# Designing a minibinder against a Flavobacterium nuclear transport factor 2 family protein

The target is a nuclear transport factor 2 family protein from Flavobacterium.

Target sequence: MDTNIDKTFDDLIDLMLIQAQKFLEELGEFFPYASVLSSEGELSTLGIYNDDDSDFTAKKAIDVFQNNIQKEIENGSVLIGAIGIDVLIKETNENAIMVKATEDGIKWHERNFLYTIKDNVVEIEKYIP

Starting binder sequence: EDDDVERRAERGSARRARAVLFVLRFLNSSLPNVRVTVERVGRGLLIYRFRFALSSLDALRRR

Co-folded model of the target and the binder:
């Protein structure tokens, strides 16, 4: 049923925004990360790391997450996945958390959640009263 | 898509990636039964996966 998928997308987005708030509070920015919901109903958060002291780009990390999520959806171990990206919207010069989400690993849907950091206080559009 | 937004974490990406991972380990340390696995996904690149029950999300929401 599509209703269960819609609720799980909301839960995944909530997880992503809770985590992004922490990244912004602690770091002032964040490097791309991801989350997935397994076919068995378990949540996972994914972080990327290099073990050879080489540098790598945010674009590379996003590509790695996209490919990994696609493979896991195709093999049936993951139902849905999402990637969280720290962006600056060029037209308005506003900061946002971009959540790229997918349920087939091929079509990705983007949502931006504006955020501000003022005097060490982080406010995200979805969590602003 | 990429032309309309700018990714902020381009400089020092490896250090920024490690910082995110550190915060994830700290945030998740307060949750019961978090399982961590590591998978190689490319030359020199690893994905750390923090696995937890969906019910743990409620605990995160209360913080």
């Amino acid at each position: 049923m599509d209703t269960n998928i819609d609720k799980t997308f909301d839960d995944l987005i909530d997880l992503m925004l809770i985590q992004a708030q922490k990244f912004l509070e602690e770091l002032g920015e964040f490097f791309p990360y991801a989350s997935v919901l397994s076919s068995e109903g378990e949540l996972s958060t994914l972080g990327i790391y290099n073990d050879d002291d080489s540098d790598f780009t945010a674009k590379k990390a996003i590509d790695v997450f996209q490919n990994n999520i696609q493979k896991e959806i195709e093999n049936g171990s993951v139902l849905i996945g999402a990637i969280g990206i720290d962006v600056l919207i060029k037209e308005t010069n506003e900061n946002a958390i971009m959540v790229k989400a997918t349920e087939d690993g091929i079509k990705w849907h983007e949502r931006n959640f504006l955020y501000t950091i003022k005097d060490n206080v982080v406010e995200i559009e979805k969590y602003i009263p | 898509e990429d032309d309309d937004v700018e990714r902020r974490a381009e400089r020092g990406s490896a250090r920024r990636a490690r910082a995110v991972l550190f915060v994830l380990r700290f945030l998740n340390s307060s949750l019961p039964n978090v399982r961590v696995t590591v998978e190689r996904v490319g030359r020199g690149l690893l994905i750390y996966r923090f696995r937890f029950a969906l019910s743990s999300l409620d605990a995160l929401r209360r913080r």

Every structure and binding outcome described here was computed, and none was measured in an experiment.

## The third strand and its neighbours

Round 1 introduced R51W/L57I into the starting binder, and predicted binding suffered badly. In the binder's third strand, R51 had formed a salt bridge with target E42, whereas tryptophan lay against E42 and S44 with no charge to offer. In the second helix, L57 had touched target D11, L15 and L43, but isoleucine, which branches closer to the backbone, no longer reached L15. Either loss could have been costly, and the round did not separate them.

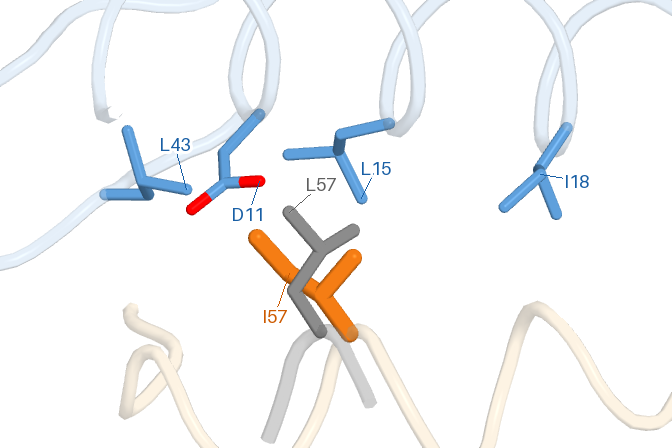
Binder swap L57I near target D11, L15, I18 and L43, with the old side chain in gray, the new one in orange and target residues in blue. These views use one predicted model apiece and draw its polar contacts as dashes; the discussion ignores those that don't recur across predictions.

In round 2, the Y48V variant was predicted to perform better against the target than its parent, the best design so far. Both residues made backbone hydrogen bonds with target G47 and touched target Y49, so the local contacts did not explain the gain. Valine favors β-strands and may have steadied the third strand where it paired with the target. Y48V was carried forward.

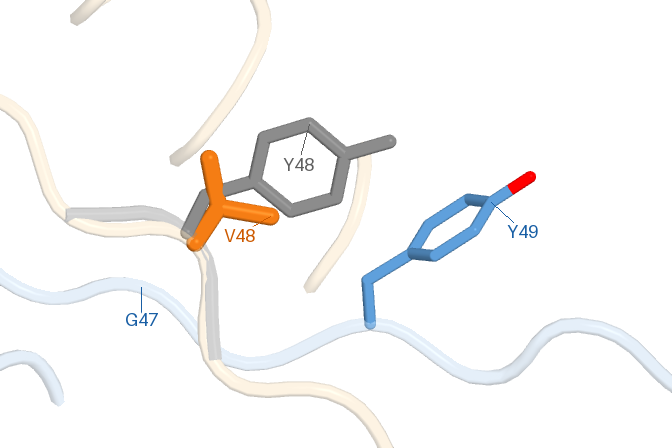
Binder swap Y48V beside target G47 and Y49.

With V41F in place in round 3, the modelled binder engaged the target less well than the parent did. V41, in the second strand, had rested against target V64. Phenylalanine gave up that contact and only grazed target N68, suggesting that the ring did not fit where the compact valine had sat.

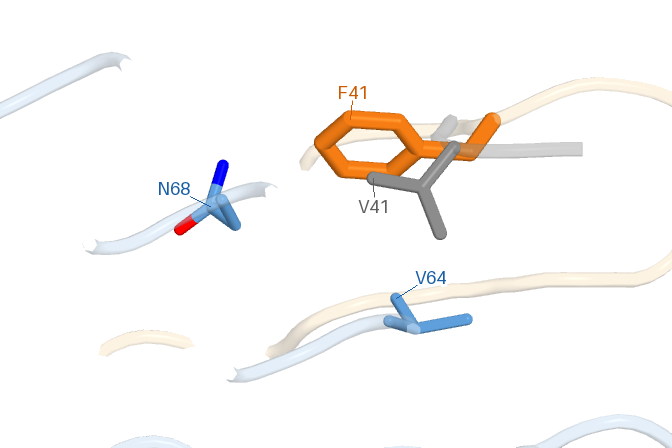
Binder swap V41F near target V64 and N68.

Round 4 modified the third strand through L46V, and predicted affinity held steady. Valine preserved the backbone pairing with target Y49 and the contacts with target Y49 and D51, so the extra length of leucine appeared unnecessary. Like every swap that merely matched the parent, it was not retained.

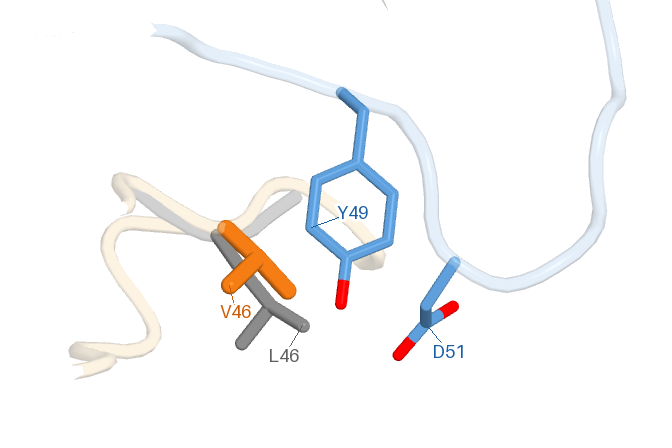
Binder swap L46V beside target Y49 and D51.

## The first helix and the flanking strands

When A19Q was introduced in round 5, computed binding stayed about the same. A19, in the first helix, had touched only target L27. Glutamine also reached target F23, F30 and F31 and hydrogen-bonded to the F31 backbone. Meanwhile, binder S13 and R16 lost contacts, which may have offset these additions.

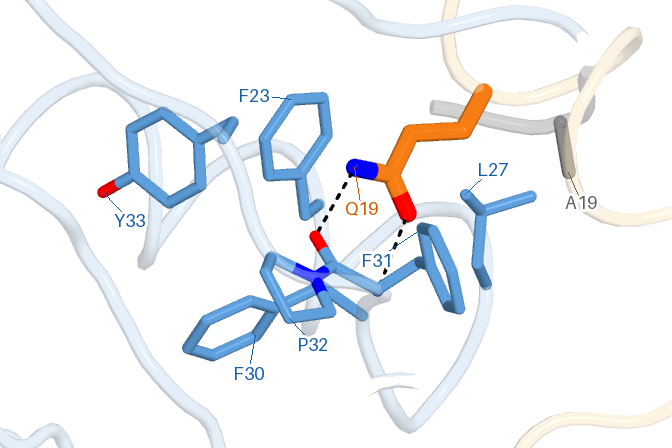
Binder swap A19Q among target F23, L27, F30, F31, P32 and Y33.

In round 6, E10Q/F50V was strongly detrimental to predicted binding. E10, in the loop before the first helix, had touched target T57 and A58 and hydrogen-bonded to the A58 backbone. Glutamine lay against target F30 and F31 instead, and binder S13 lost its hold on target F31 and F56.

In the third strand, V50 kept the backbone pairing that F50 had made with target T45. Removing the large ring might have weakened the binder's own core, but neither swap was tested alone.

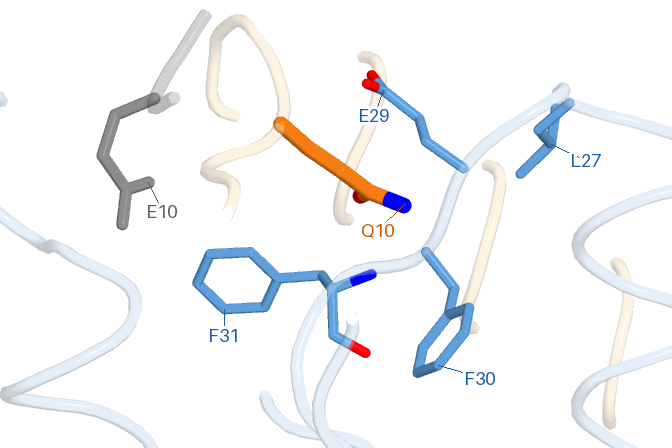
Binder swap E10Q near target L27, E29, F30 and F31, with the old binder superimposed on the new pose.

Round 7 turned to F26W, which left predicted binding essentially unchanged. F26, in the first helix, had made no lasting contact with the target. Tryptophan reached target K22, but laying a ring against this flexible lysine apparently added little.

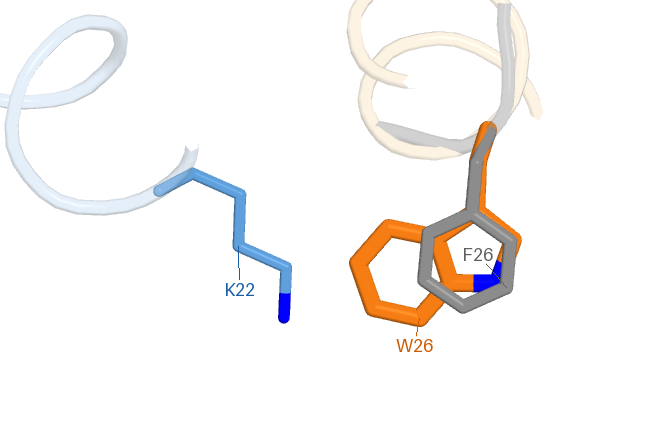
Binder swap F26W beside target K22.

The A19L/I47A variant of round 8 performed on par with the parent in the predictions. In the first helix, leucine touched target L27 just as alanine had. In the third strand, I47 had nestled among target L46, V64, F65 and N68, while alanine only brushed target L46, G47 and I48. That hydrophobic contact seemed dispensable, although compensation by L19 could not be excluded.

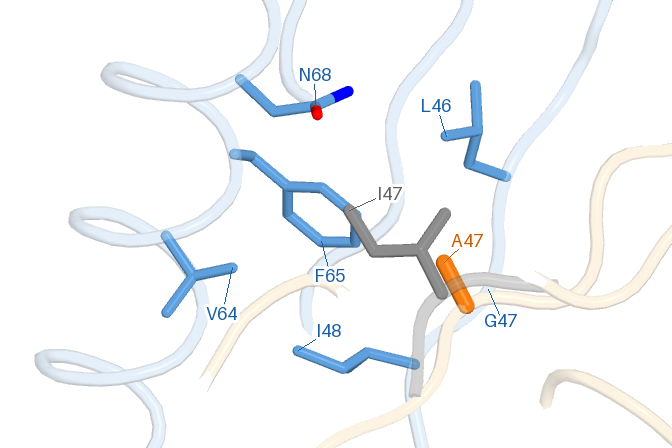
Binder swap I47A near target L46, G47, I48, V64, F65 and N68.

With E6A/I47V in place in round 9, the target was predicted to be engaged about as well as by the parent. Of the isoleucine's partners, V47 kept only target L46. In the first strand, E6 had paired with the backbone of target L88 and touched target K90, whereas A6 made no persistent contact. Binder D4 and R8 lost backbone hydrogen bonds too, so the first strand's pairing appeared to contribute little.

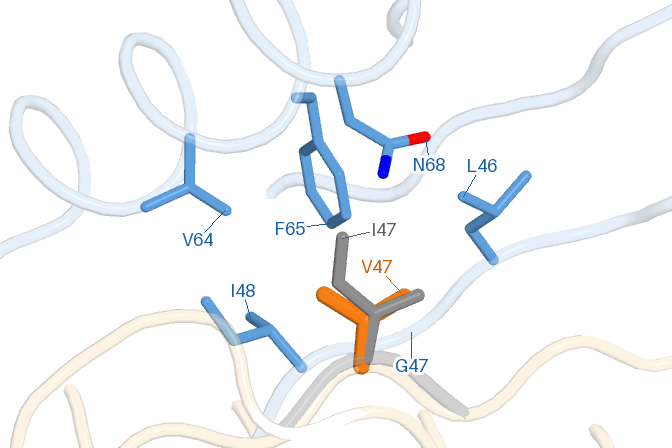
Binder swap I47V near target L46, G47, I48, V64, F65 and N68.

Round 10 made E6A alone, and computed affinity held level. This time alanine kept both the backbone pairing with target L88 and the contact with target K90. The loosening in round 9 was therefore not an inevitable result of removing the glutamate, whose side chain was not needed for strand pairing.

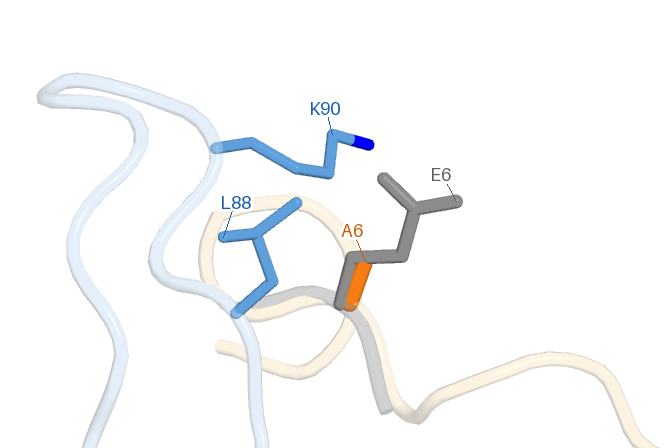
Binder swap E6A beside target L88 and K90.

## In and around the first helix

Introducing S13A/F26K in round 11 gave tighter predicted binding. At the start of the first helix, S13 had touched target F31 and hydrogen-bonded to the backbone of target F56. Alanine gave up that bond but sat against target F31, F56 and T57, a plausible setting for a small nonpolar residue that favors helices.

Farther along, K26 formed a salt bridge with target E26, where phenylalanine had found no regular partner. This round could not divide the credit between the swaps. Both joined Y48V in the new parent.

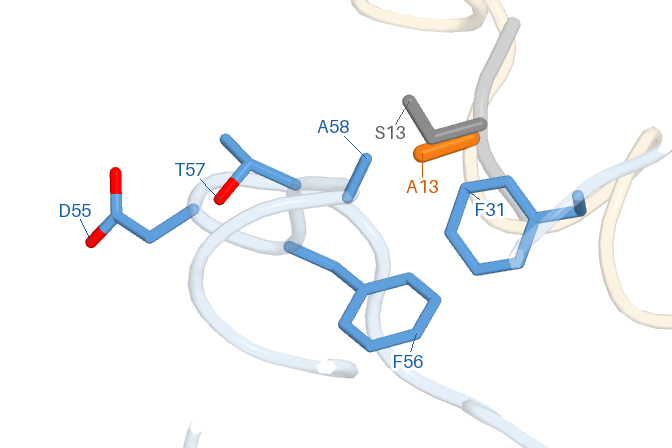
Binder swap S13A among target F31, D55, F56, T57 and A58.

In round 12, G12Q/I47V was neutral for predicted binding. Position 12, in the loop just before the first helix, made no sustained target contact as either glycine or glutamine. V47 again kept target L46 while losing target V64 and N68, further evidence that the full reach of isoleucine was not required.

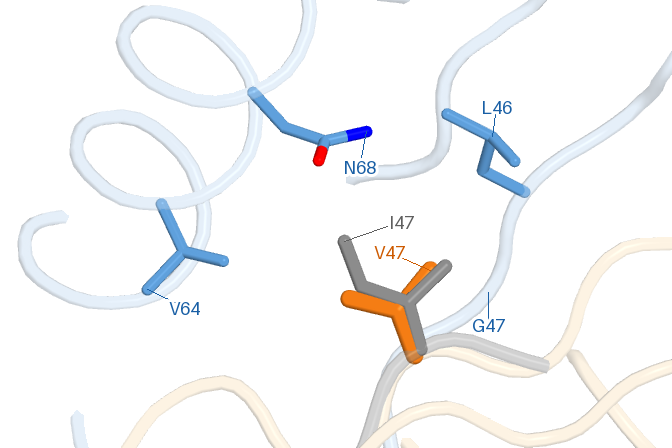
Binder swap I47V near target L46, G47, V64 and N68.

Round 13 revisited A19Q in the new parent, with no appreciable change in predicted binding. Glutamine now touched only target L27, as alanine did, and the wider contacts of round 5 did not recur. Taken with the leucine variant, this suggested that position 19 had room for larger residues but gained little from them.

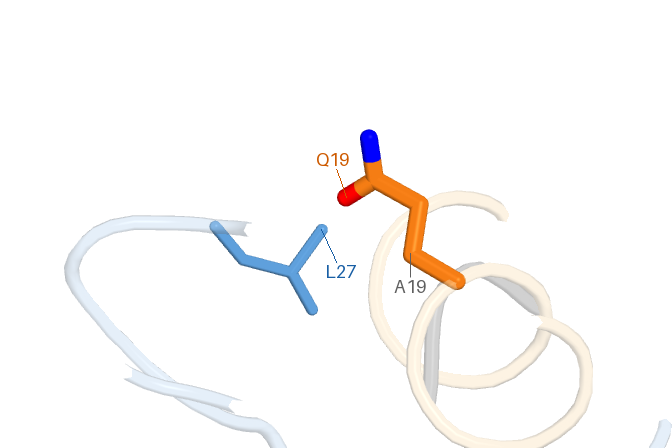
Binder swap A19Q beside target L27.

In round 14, the K26W variant was predicted to bind less well than the parent. Tryptophan leaned on target I18 and K22, but the salt bridge to target E26 was gone. Since tryptophan had matched phenylalanine in round 7, the simplest reading was that this site preferred a positive charge to either ring. Lysine thus probably supplied at least part of the gain in round 11.

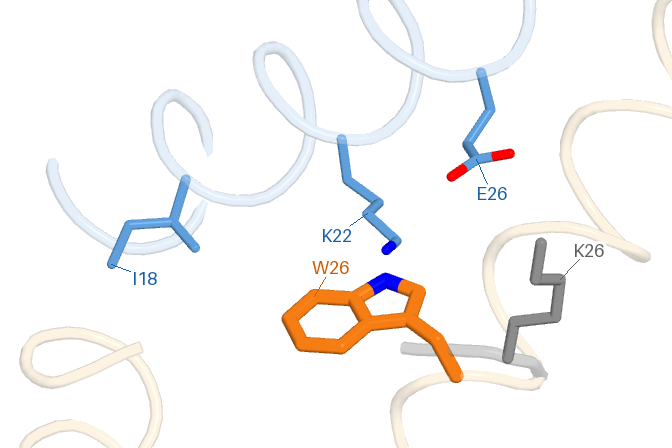
Binder swap K26W near target I18, K22 and E26.

## The N-terminal segment and the second helix

With D2E/R61V in place in round 15, the modelled binder engaged the target more weakly than the parent did. In the N-terminal loop, E2 remained near the like charge of target E110, as D2 had been, but added a salt bridge to target K100. In the second helix, R61 had formed salt bridges with target D11 and D14, which valine exchanged for a nonpolar contact with target I18. Leaving those aspartates without their partner was the likelier cause, though the swaps were not tested separately.

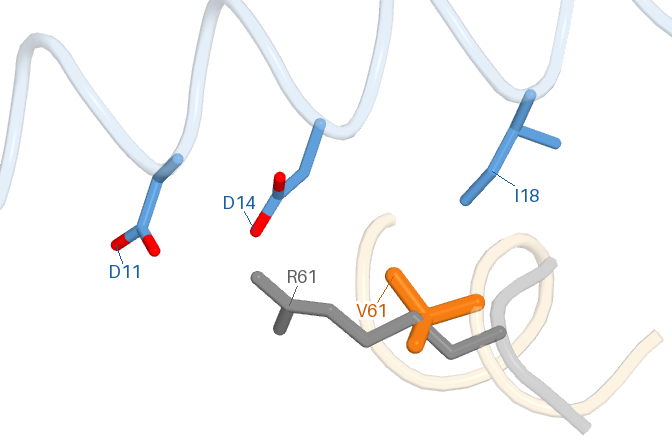
Binder swap R61V near target D11, D14 and I18.

Round 16 altered the first strand through R7W, and predicted affinity stayed where it was. Arginine had rested against target I85, while tryptophan lay against target K59 and I62. No salt bridge was sacrificed, and one modest contact apparently stood in for another.

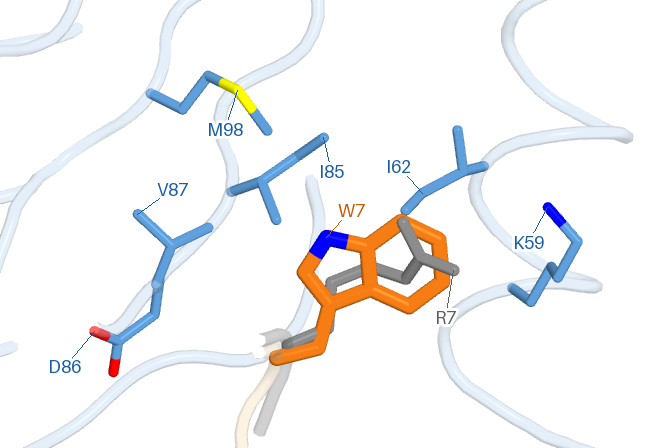
Binder swap R7W near target K59, I62, I85, D86, V87 and M98.

When E6D was introduced in round 17, computed binding remained much the same. The backbone pairing of E6 with target L88 disappeared, and aspartate only skimmed target D86. Aspartate is a poor strand former, which may explain the slippage. As in round 9, the design tolerated losing this pairing.

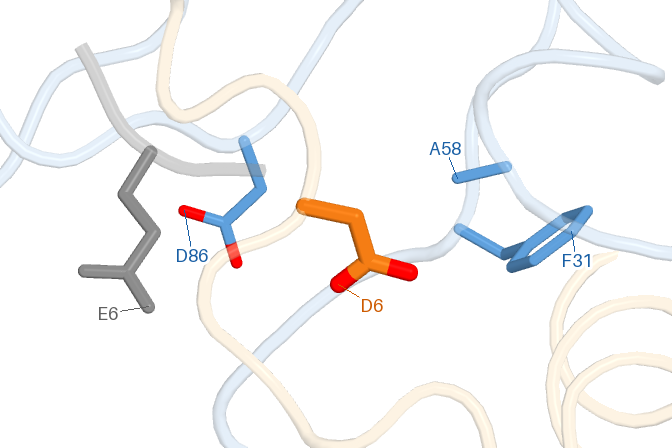
Binder swap E6D with target F31, A58 and D86, showing the old binder superimposed on the new pose.

In round 18, R8G had a neutral effect on predicted binding. R8, in the loop after the first strand, had formed a salt bridge with target D86 and hydrogen bonds with target N95 and Y115. Glycine kept none of these. Binder R7 took over the bridge to D86, which may have cushioned the loss.

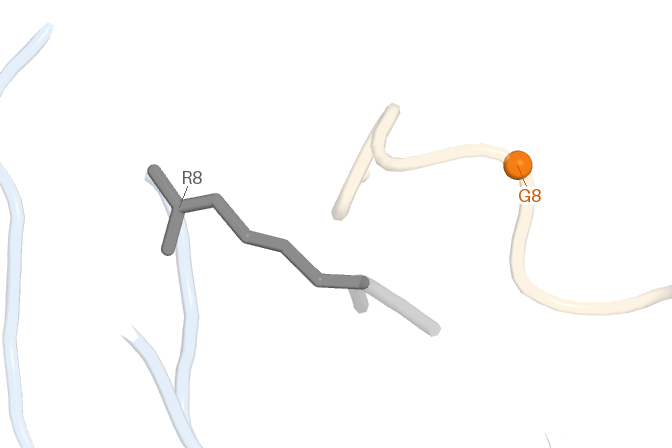
Binder swap R8G, with the old binder superimposed on the new pose and no target residue near enough to be drawn.

## What the target asks of a binder

The best design was the parent established in round 11, carrying S13A/F26K/Y48V. It was predicted to bind far better than the starting binder, and its interface was modelled with confidence.

Final binder sequence: EDDDVERRAERGAARRARAVLFVLRKLNSSLPNVRVTVERVGRGLLIVRFRFALSSLDALRRR

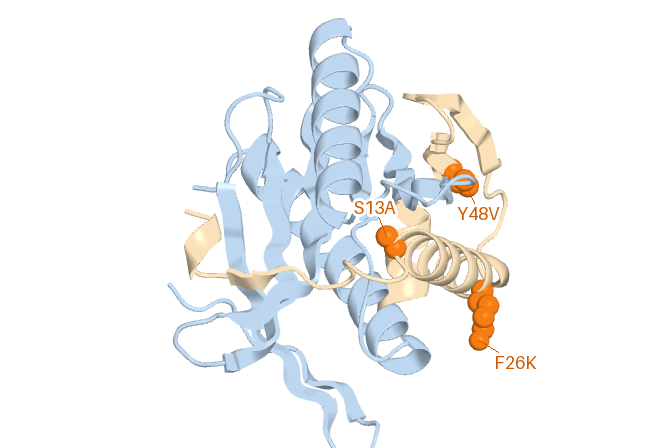
The final complex, with the target in pale blue, the binder in pale orange and side chains that differ from the start as orange spheres.

The predictions favored a binder whose third strand paired, through residues 46, 48, 50 and 52, with the backbone of target Y49, G47, T45 and L43. Valine suited position 48 better than tyrosine, and binder positions 46 and 47 tolerated smaller nonpolar residues.

Alongside that strand, the first helix presented small and aliphatic side chains. Binder A13 and A17 met target F31 and F56, while V20, V23 and L24 surrounded target F23. Binder F52 and L57 covered target L15 and L43. Most of these were never varied alone, so their importance was inferred from the models.

The predictions also favored positive charges facing the target's acidic residues. The clearest case was binder K26 opposite target E26, with support from paired swaps for R61 opposite target D11 and D14 and R51 opposite target E42. Binder positions 6, 7, 8, 12 and 19 were permissive.

The swaps to avoid, by these predictions, were a bulky ring at binder position 41 and an aromatic residue in place of K26, along with the combinations R51W/L57I, E10Q/F50V and D2E/R61V.